Client: What is the target, and where is its site?

Consultant: It is a phage tail assembly protein from Faecalibacterium, possibly just one domain of it. The site combines helices, a strand and nearby loops. All structures and outcomes here are computed by prediction, and none is measured.

Client: The target sequence is MEDKKLTLAPEVEEPETAEDTNELYIKFAKPYTFGDKTYTGIDLSGLEDVNGAVLKEAGRVVQKLNKGINPATVEMTMEYAVYMAHHVTNLPSDFFWGLRAPDLVSVKGAVVGFLYGGDGED
The starting minibinder is SDDDEDYRKYNKRLFKRLAKKFRKKFKKDKDFLKRNIPKDDEDLKEFEKQYKKLEEVDPENYDKLENIAIKLVILRKKLLAKLQ

What's the verdict on V73L? The binder's Val73, in helix 3, rests against the target's Ala72.

Consultant: Favourable: predicted binding improves, so this becomes the incumbent, the design to build on and beat. Leu73 contacts the target's Met76 and Tyr116, probably because its extra length reaches that hydrophobic patch.

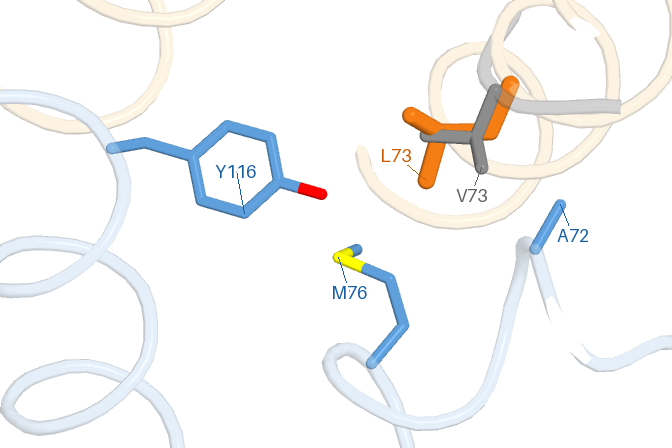
V73L near target Ala72, Met76 and Tyr116, with the old side chain gray, the new one orange and target residues blue. In every panel, a dashed line is a polar contact in that particular model; the text goes by what most predictions agree on, which may be fewer bonds.

Client: Is R17V a neutral change? Arg17, in binder helix 1, forms salt bridges with the target's Glu19 and Glu23.

Consultant: Yes, neutral in the prediction, and the incumbent stays. Val17 makes no lasting contact, but the pose shifts and the binder's Tyr7 and Tyr10 find new contacts, which may compensate.

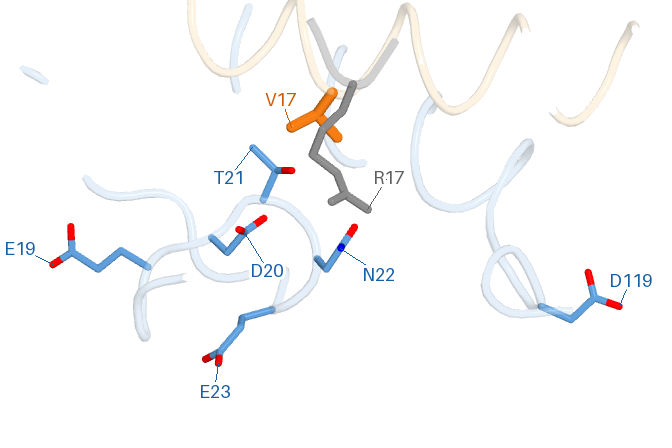
R17V beside target Glu19, Glu23 and Asp119.

Client: Is a variant with D3S, L14M, L18F and E66W predicted to bind worse? In helix 1, Asp3 grazes target Lys30, Leu14 contacts Ser106 and Gly109, and Leu18 contacts Gly109 and Val112. In helix 3, Glu66 touches Met76 and pairs with Lys108.

Consultant: Yes, far worse by prediction, with no reliable pose, so it is dropped. Bulky rings may crowd the target's helix, but no single substitution can be blamed.

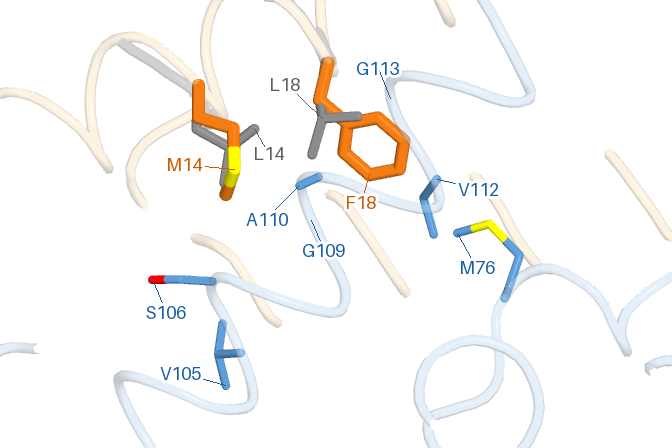
L18F and L14M, overlaid on the earlier pose, near target Ser106, Gly109 and Val112.

Client: Does the R13Q variant lose predicted affinity? Arg13, in helix 1, forms a salt bridge with target Asp20.

Consultant: Yes, much of the predicted affinity is lost, and we keep arginine. The variant has no dependable placement. Neutral glutamine may hold this acidic stretch poorly, though one lost bridge hardly explains so large a drop.

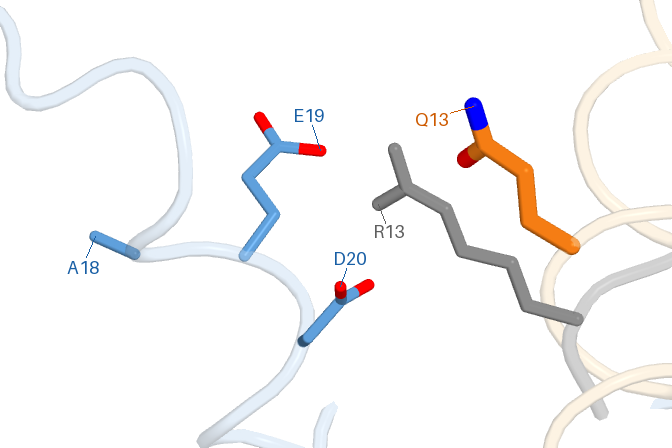
R13Q beside target Ala18, Glu19 and Asp20.

Client: What's the verdict on D6E? Asp6, early in helix 1, pairs with target Lys27.

Consultant: Unfavourable, with weaker predicted binding, so Asp6 stays. Glu6 only brushes Lys27. The charge is the same, so the shorter side chain may simply fit better.

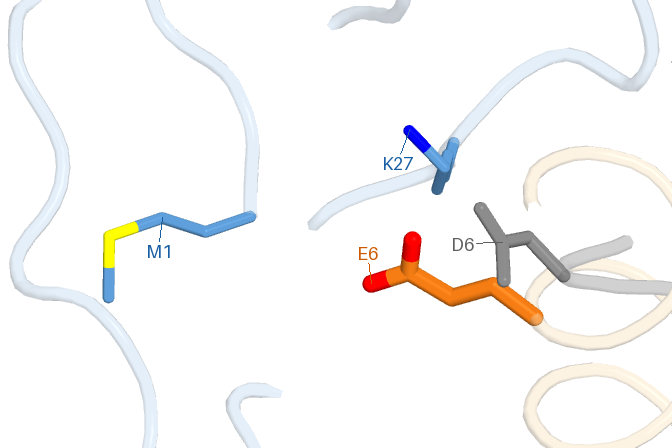
D6E near target Met1 and Lys27.

Client: Is D6E with F15W neutral? Besides Asp6's bridge to target Lys27, this involves Phe15 in helix 1, which lies against target Val105.

Consultant: No, it's predicted to be detrimental, and neither is kept. Trp15 touches Val105 and Gly109, and this time Glu6 retains the bridge, so contacts don't explain the decline. D6E already loses alone, leaving tryptophan's effect unclear.

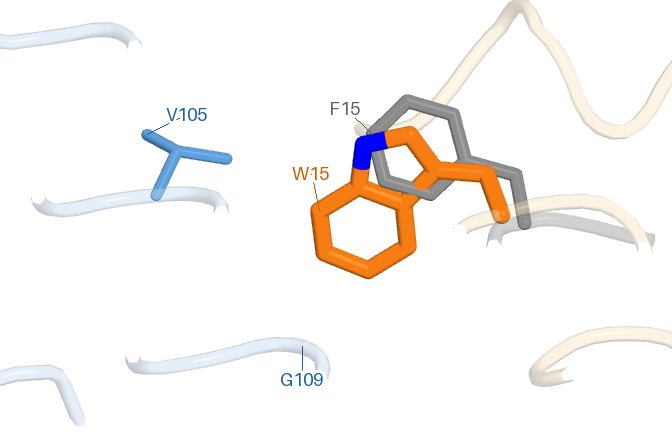
F15W beside target Val105 and Gly109.

Client: Is the N11R variant expected to bind worse? Asn11, in helix 1, hydrogen-bonds to target Ser106.

Consultant: No, far better in the prediction, making it the incumbent. Arg11 lies against target Pro102 and hydrogen-bonds to its backbone, while binder Tyr7 trades Pro102 for Lys27 and Phe28. Arginine's reach probably lets it both pack and bond there.

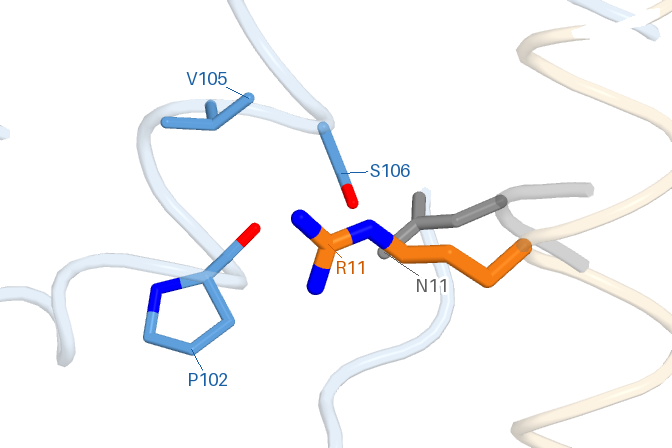
N11R near target Pro102, Val105 and Ser106.

Client: Does the F22K variant lose modelled affinity? Phe22, in helix 1, sits against target Met76, Val112 and Tyr116.

Consultant: Yes, predicted affinity falls sharply and no trustworthy pose emerges, so it is discarded. Burying a charge in that hydrophobic patch is probably costly.

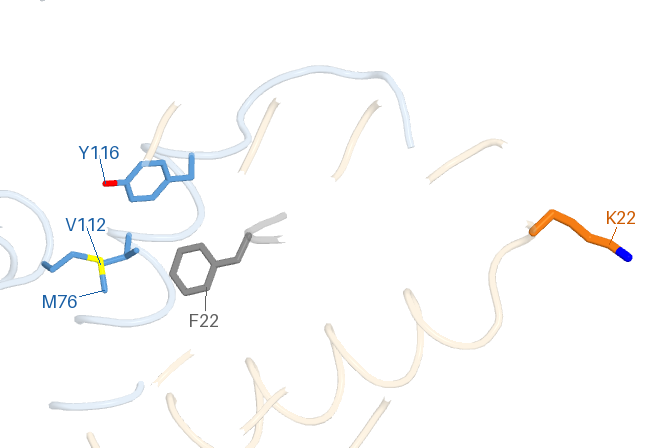
F22K, overlaid on the earlier pose, near target Met76, Val112 and Tyr116.

Client: What's the verdict on F22M with L73Q? Both original residues touch target Met76 and Tyr116, and Phe22 also reaches Val112.

Consultant: Unfavourable, with much weaker predicted binding, so the incumbent stands. Both new residues touch only Tyr116, with Gln73 hydrogen-bonding to it. Leaving Met76 less covered may be the cost, though the two effects can't be separated.

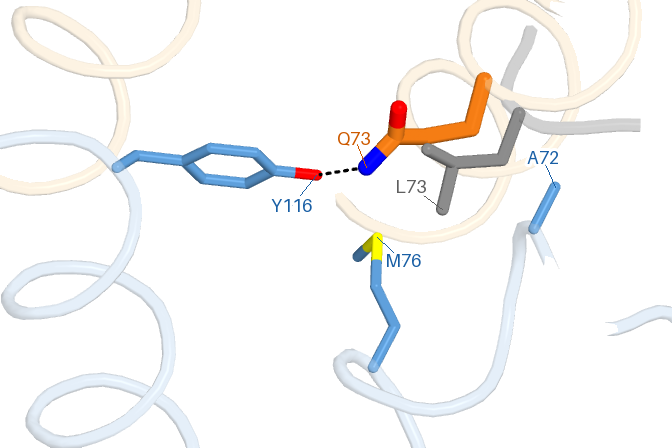
L73Q near target Ala72, Met76 and Tyr116.

Client: Is L14I neutral? Leu14 now rests on target Ser106 and Ala110.

Consultant: No, it's modelled as detrimental, and leucine stays. Ile14 just skims Ser106. Branching closer to the backbone probably fits this shallow surface less well.

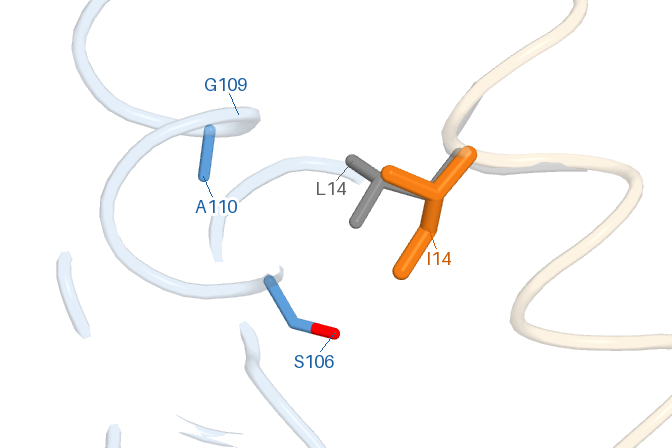
L14I facing target Ser106, Gly109 and Ala110.

Client: Is the K24M and I74E variant predicted to bind worse? Lys24, in helix 1, has no persistent contact, and Ile74, in helix 3, touches target Thr73.

Consultant: No, about equally by prediction, and neither is adopted. Met24 grazes target Gly120, and Glu74 still touches Thr73, suggesting an edge position that tolerates charge.

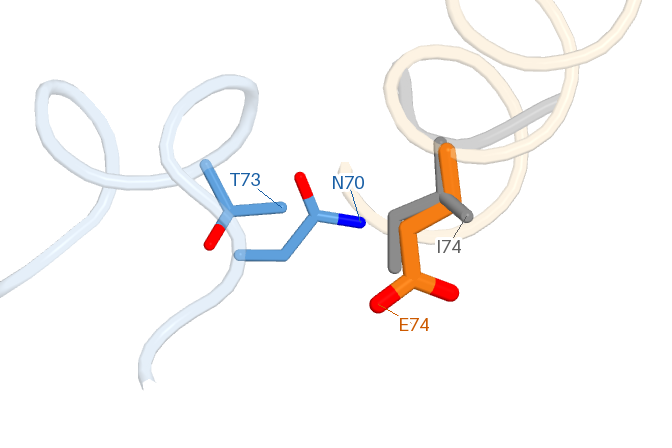
I74E near target Asn70 and Thr73.

Client: Does the D2V and E66D variant lose computed affinity? Asp2, at the start of helix 1, has no stable contact, while Glu66 touches target Met76 and pairs with Lys108.

Consultant: No, it gains predicted affinity, and both carry forward. Val2 skims the target's Asp3. Asp66 leaves Met76 but keeps the bridge, and binder Tyr62 gains a hydrogen bond to Lys108. The shorter acid may position that lysine better, though neither substitution is isolated.

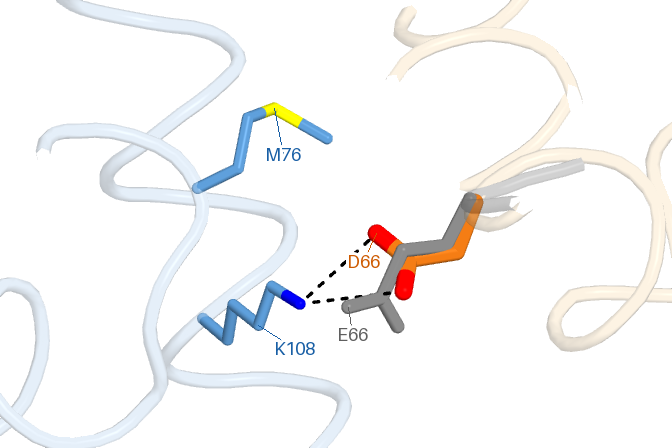
E66D beside target Met76 and Lys108.

Client: What's the verdict on A69I? Ala69, in helix 3, only brushes target Met76.

Consultant: Unfavourable: predicted binding weakens, so alanine remains. Ile69 packs against Met76, but binder Phe22 loses its contact there. The added bulk seems to compete with a neighbour.

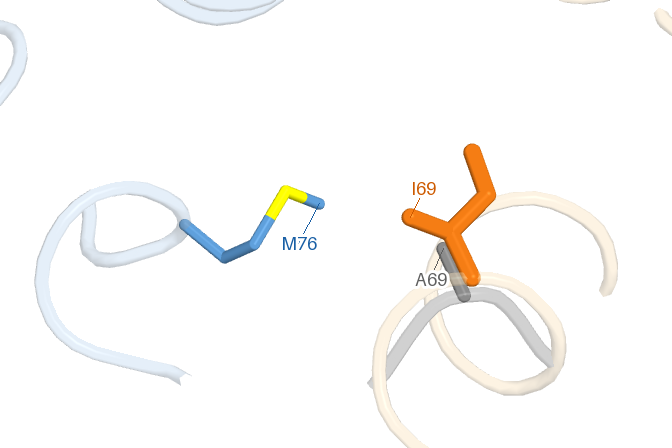
A69I beside target Met76.

Client: Is D66R with I70L neutral? In helix 3, Asp66 pairs with target Lys108 and Ile70 contacts Met76.

Consultant: No, it's predicted to be highly detrimental, with no credible pose, and is set aside. Arginine could repel Lys108, but leucine's different shape may contribute too.

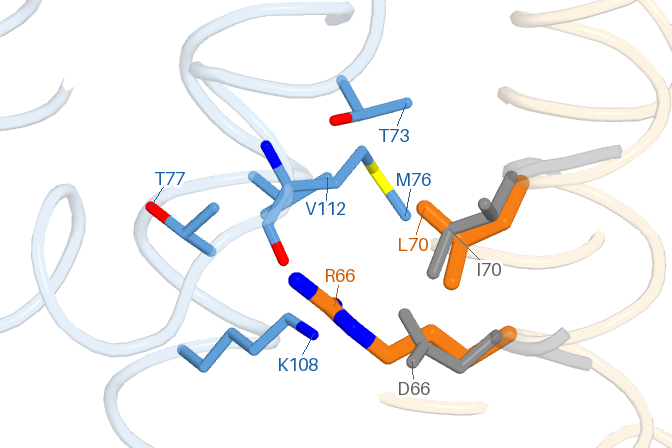
I70L and D66R, overlaid on the earlier pose, near target Thr73, Met76 and Lys108.

Client: Is the D3K and K21R variant predicted to bind worse? Binder Asp3 has no regular contact now. Lys21, in helix 1, pairs with target Glu23, hydrogen-bonds to the Gly113 backbone and lies over Gly113 and Gly117.

Consultant: No, it's expected to bind about equally, so the incumbent stays. Lys3 finds no partner, and Arg21 repeats lysine's contacts, suggesting either long, basic side chain serves.

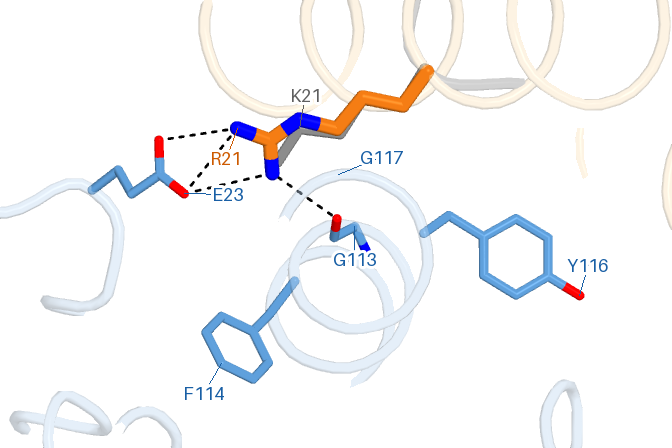
K21R near target Glu23, Gly113 and Gly117.

Client: Does the Y10N variant lose modelled affinity? Tyr10, in helix 1, hydrogen-bonds to the backbone of target Tyr25 and touches Ile26 and Lys27.

Consultant: No, predicted affinity is preserved, though tyrosine stays. Asn10 keeps those contacts and also bonds to the Lys27 backbone. Hydrogen bonding to this strand probably matters more than having a ring.

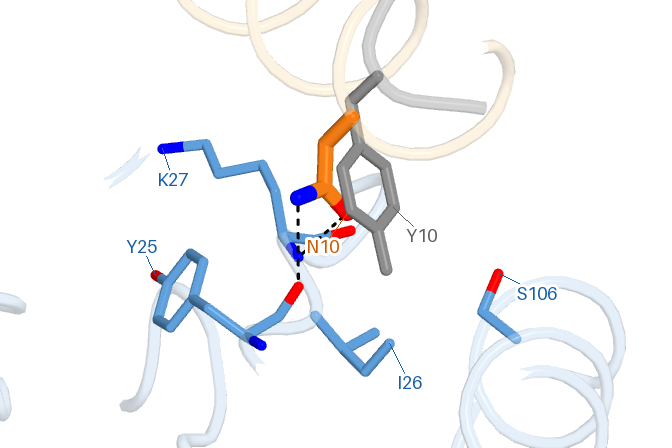
Y10N along target Tyr25, Ile26 and Lys27.

Client: What's the verdict on K77H? Lys77, in helix 3, leans on target Ala72.

Consultant: Neutral. Predicted binding is unchanged, as is the incumbent. His77 also touches Ala72, so this contact seems not to need lysine's charge.

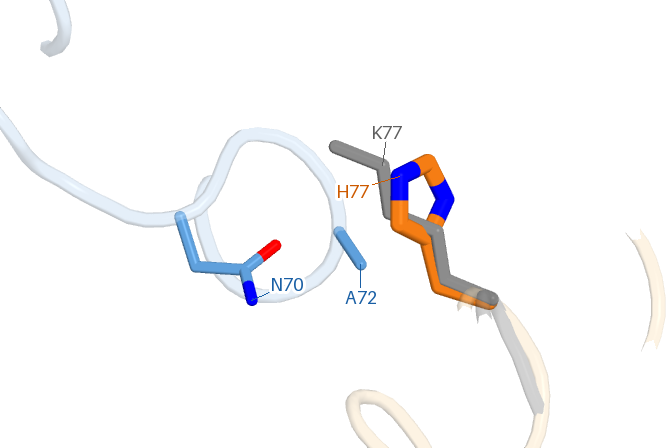
K77H near target Asn70 and Ala72, with the old binder overlaid on the new pose.

Client: Is combining K20R, K21R, F22M and K77H neutral? Lys20, in helix 1, has no lasting contact. Lys21 meets target Glu23, Gly113 and Gly117, Phe22 covers Met76, Val112 and Tyr116, and Lys77 touches Ala72.

Consultant: No, it's predicted to be beneficial, and all four join the incumbent. Arg20 forms a salt bridge with target Asp122, Arg21 adds Tyr116, and His77 stays on Ala72. Met22 gives up Val112 but holds Met76 and Tyr116, while binder Ala69 gains Met76. The new bridge may help, but the credit can't be assigned. Methionine's acceptance here suggests that L73Q, alone or in combination, drove the earlier loss.

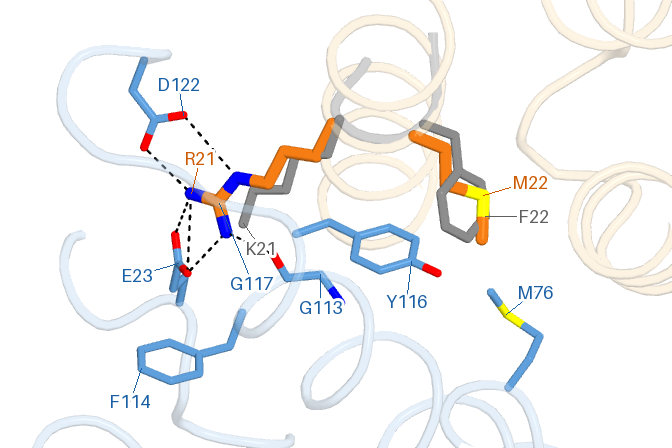
K21R and F22M near target Glu23, Met76, Tyr116 and Asp122.

Client: Is the D66N variant expected to bind worse? Asp66 forms a salt bridge with target Lys108.

Consultant: No, about equally in the prediction, so aspartate stays. Asn66 hydrogen-bonds to Lys108, suggesting that a short polar partner is enough.

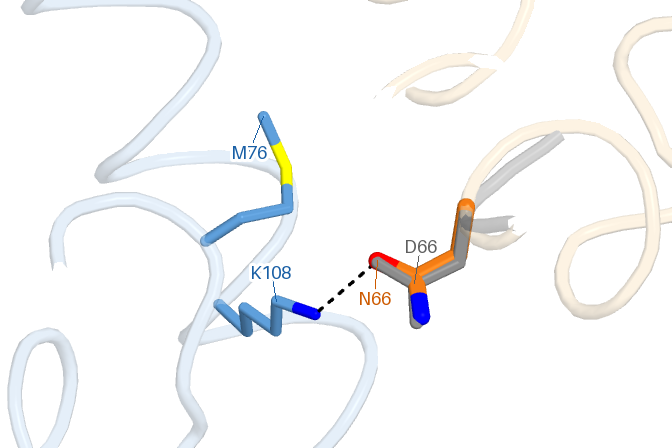
D66N beside target Met76 and Lys108.

Client: Which design is best overall?

Consultant: The one carrying D2V, N11R, K20R, K21R, F22M, E66D, V73L and K77H. It is predicted to bind far better than the start, with a confidently modelled interface. Its sequence is SVDDEDYRKYRKRLFKRLARRMRKKFKKDKDFLKRNIPKDDEDLKEFEKQYKKLEEVDPENYDKLDNIAIKLLILRHKLLAKLQ

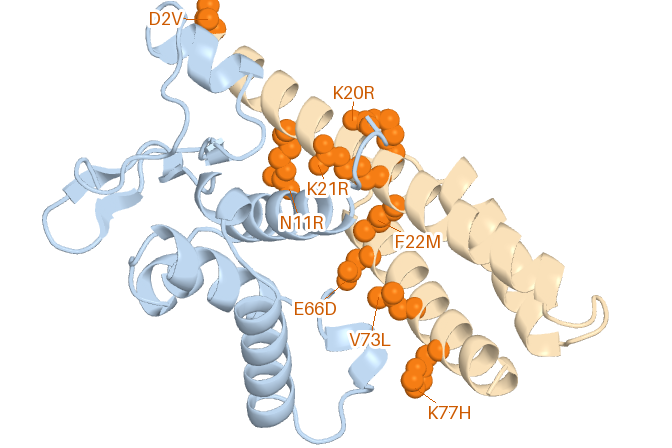
The final complex, with the target pale blue, the binder pale orange and side chains that differ from the start as orange spheres.

Client: So what does this target want from a binder?

Consultant: The predictions favour hydrophobic cover for the target's Met76 and Tyr116 patch: phenylalanine or methionine at binder position 22, leucine at 73, isoleucine at 70 and a small alanine at 69. Along helix 1, they favour Leu14 against target Ser106 and Ala110, and retain Phe15 and Leu18 against Val105 and Val112.

Among polar contacts, they favour binder Arg11 at target Pro102, Arg13 facing Asp20, Asp6 near Lys27, and a hydrogen bonder at 10 for the strand. A basic residue at binder position 21 suits target Glu23, Arg20 may help at Asp122, and aspartate or asparagine at 66 suits Lys108. Binder positions 17, 24, 74 and 77 appear more forgiving.

They disfavour charge at binder position 22, extra bulk at 69, isoleucine at 14, glutamine at 13 and glutamate at 6. Glutamine at 73 and arginine or tryptophan at 66 also look risky, though each appears only alongside other substitutions.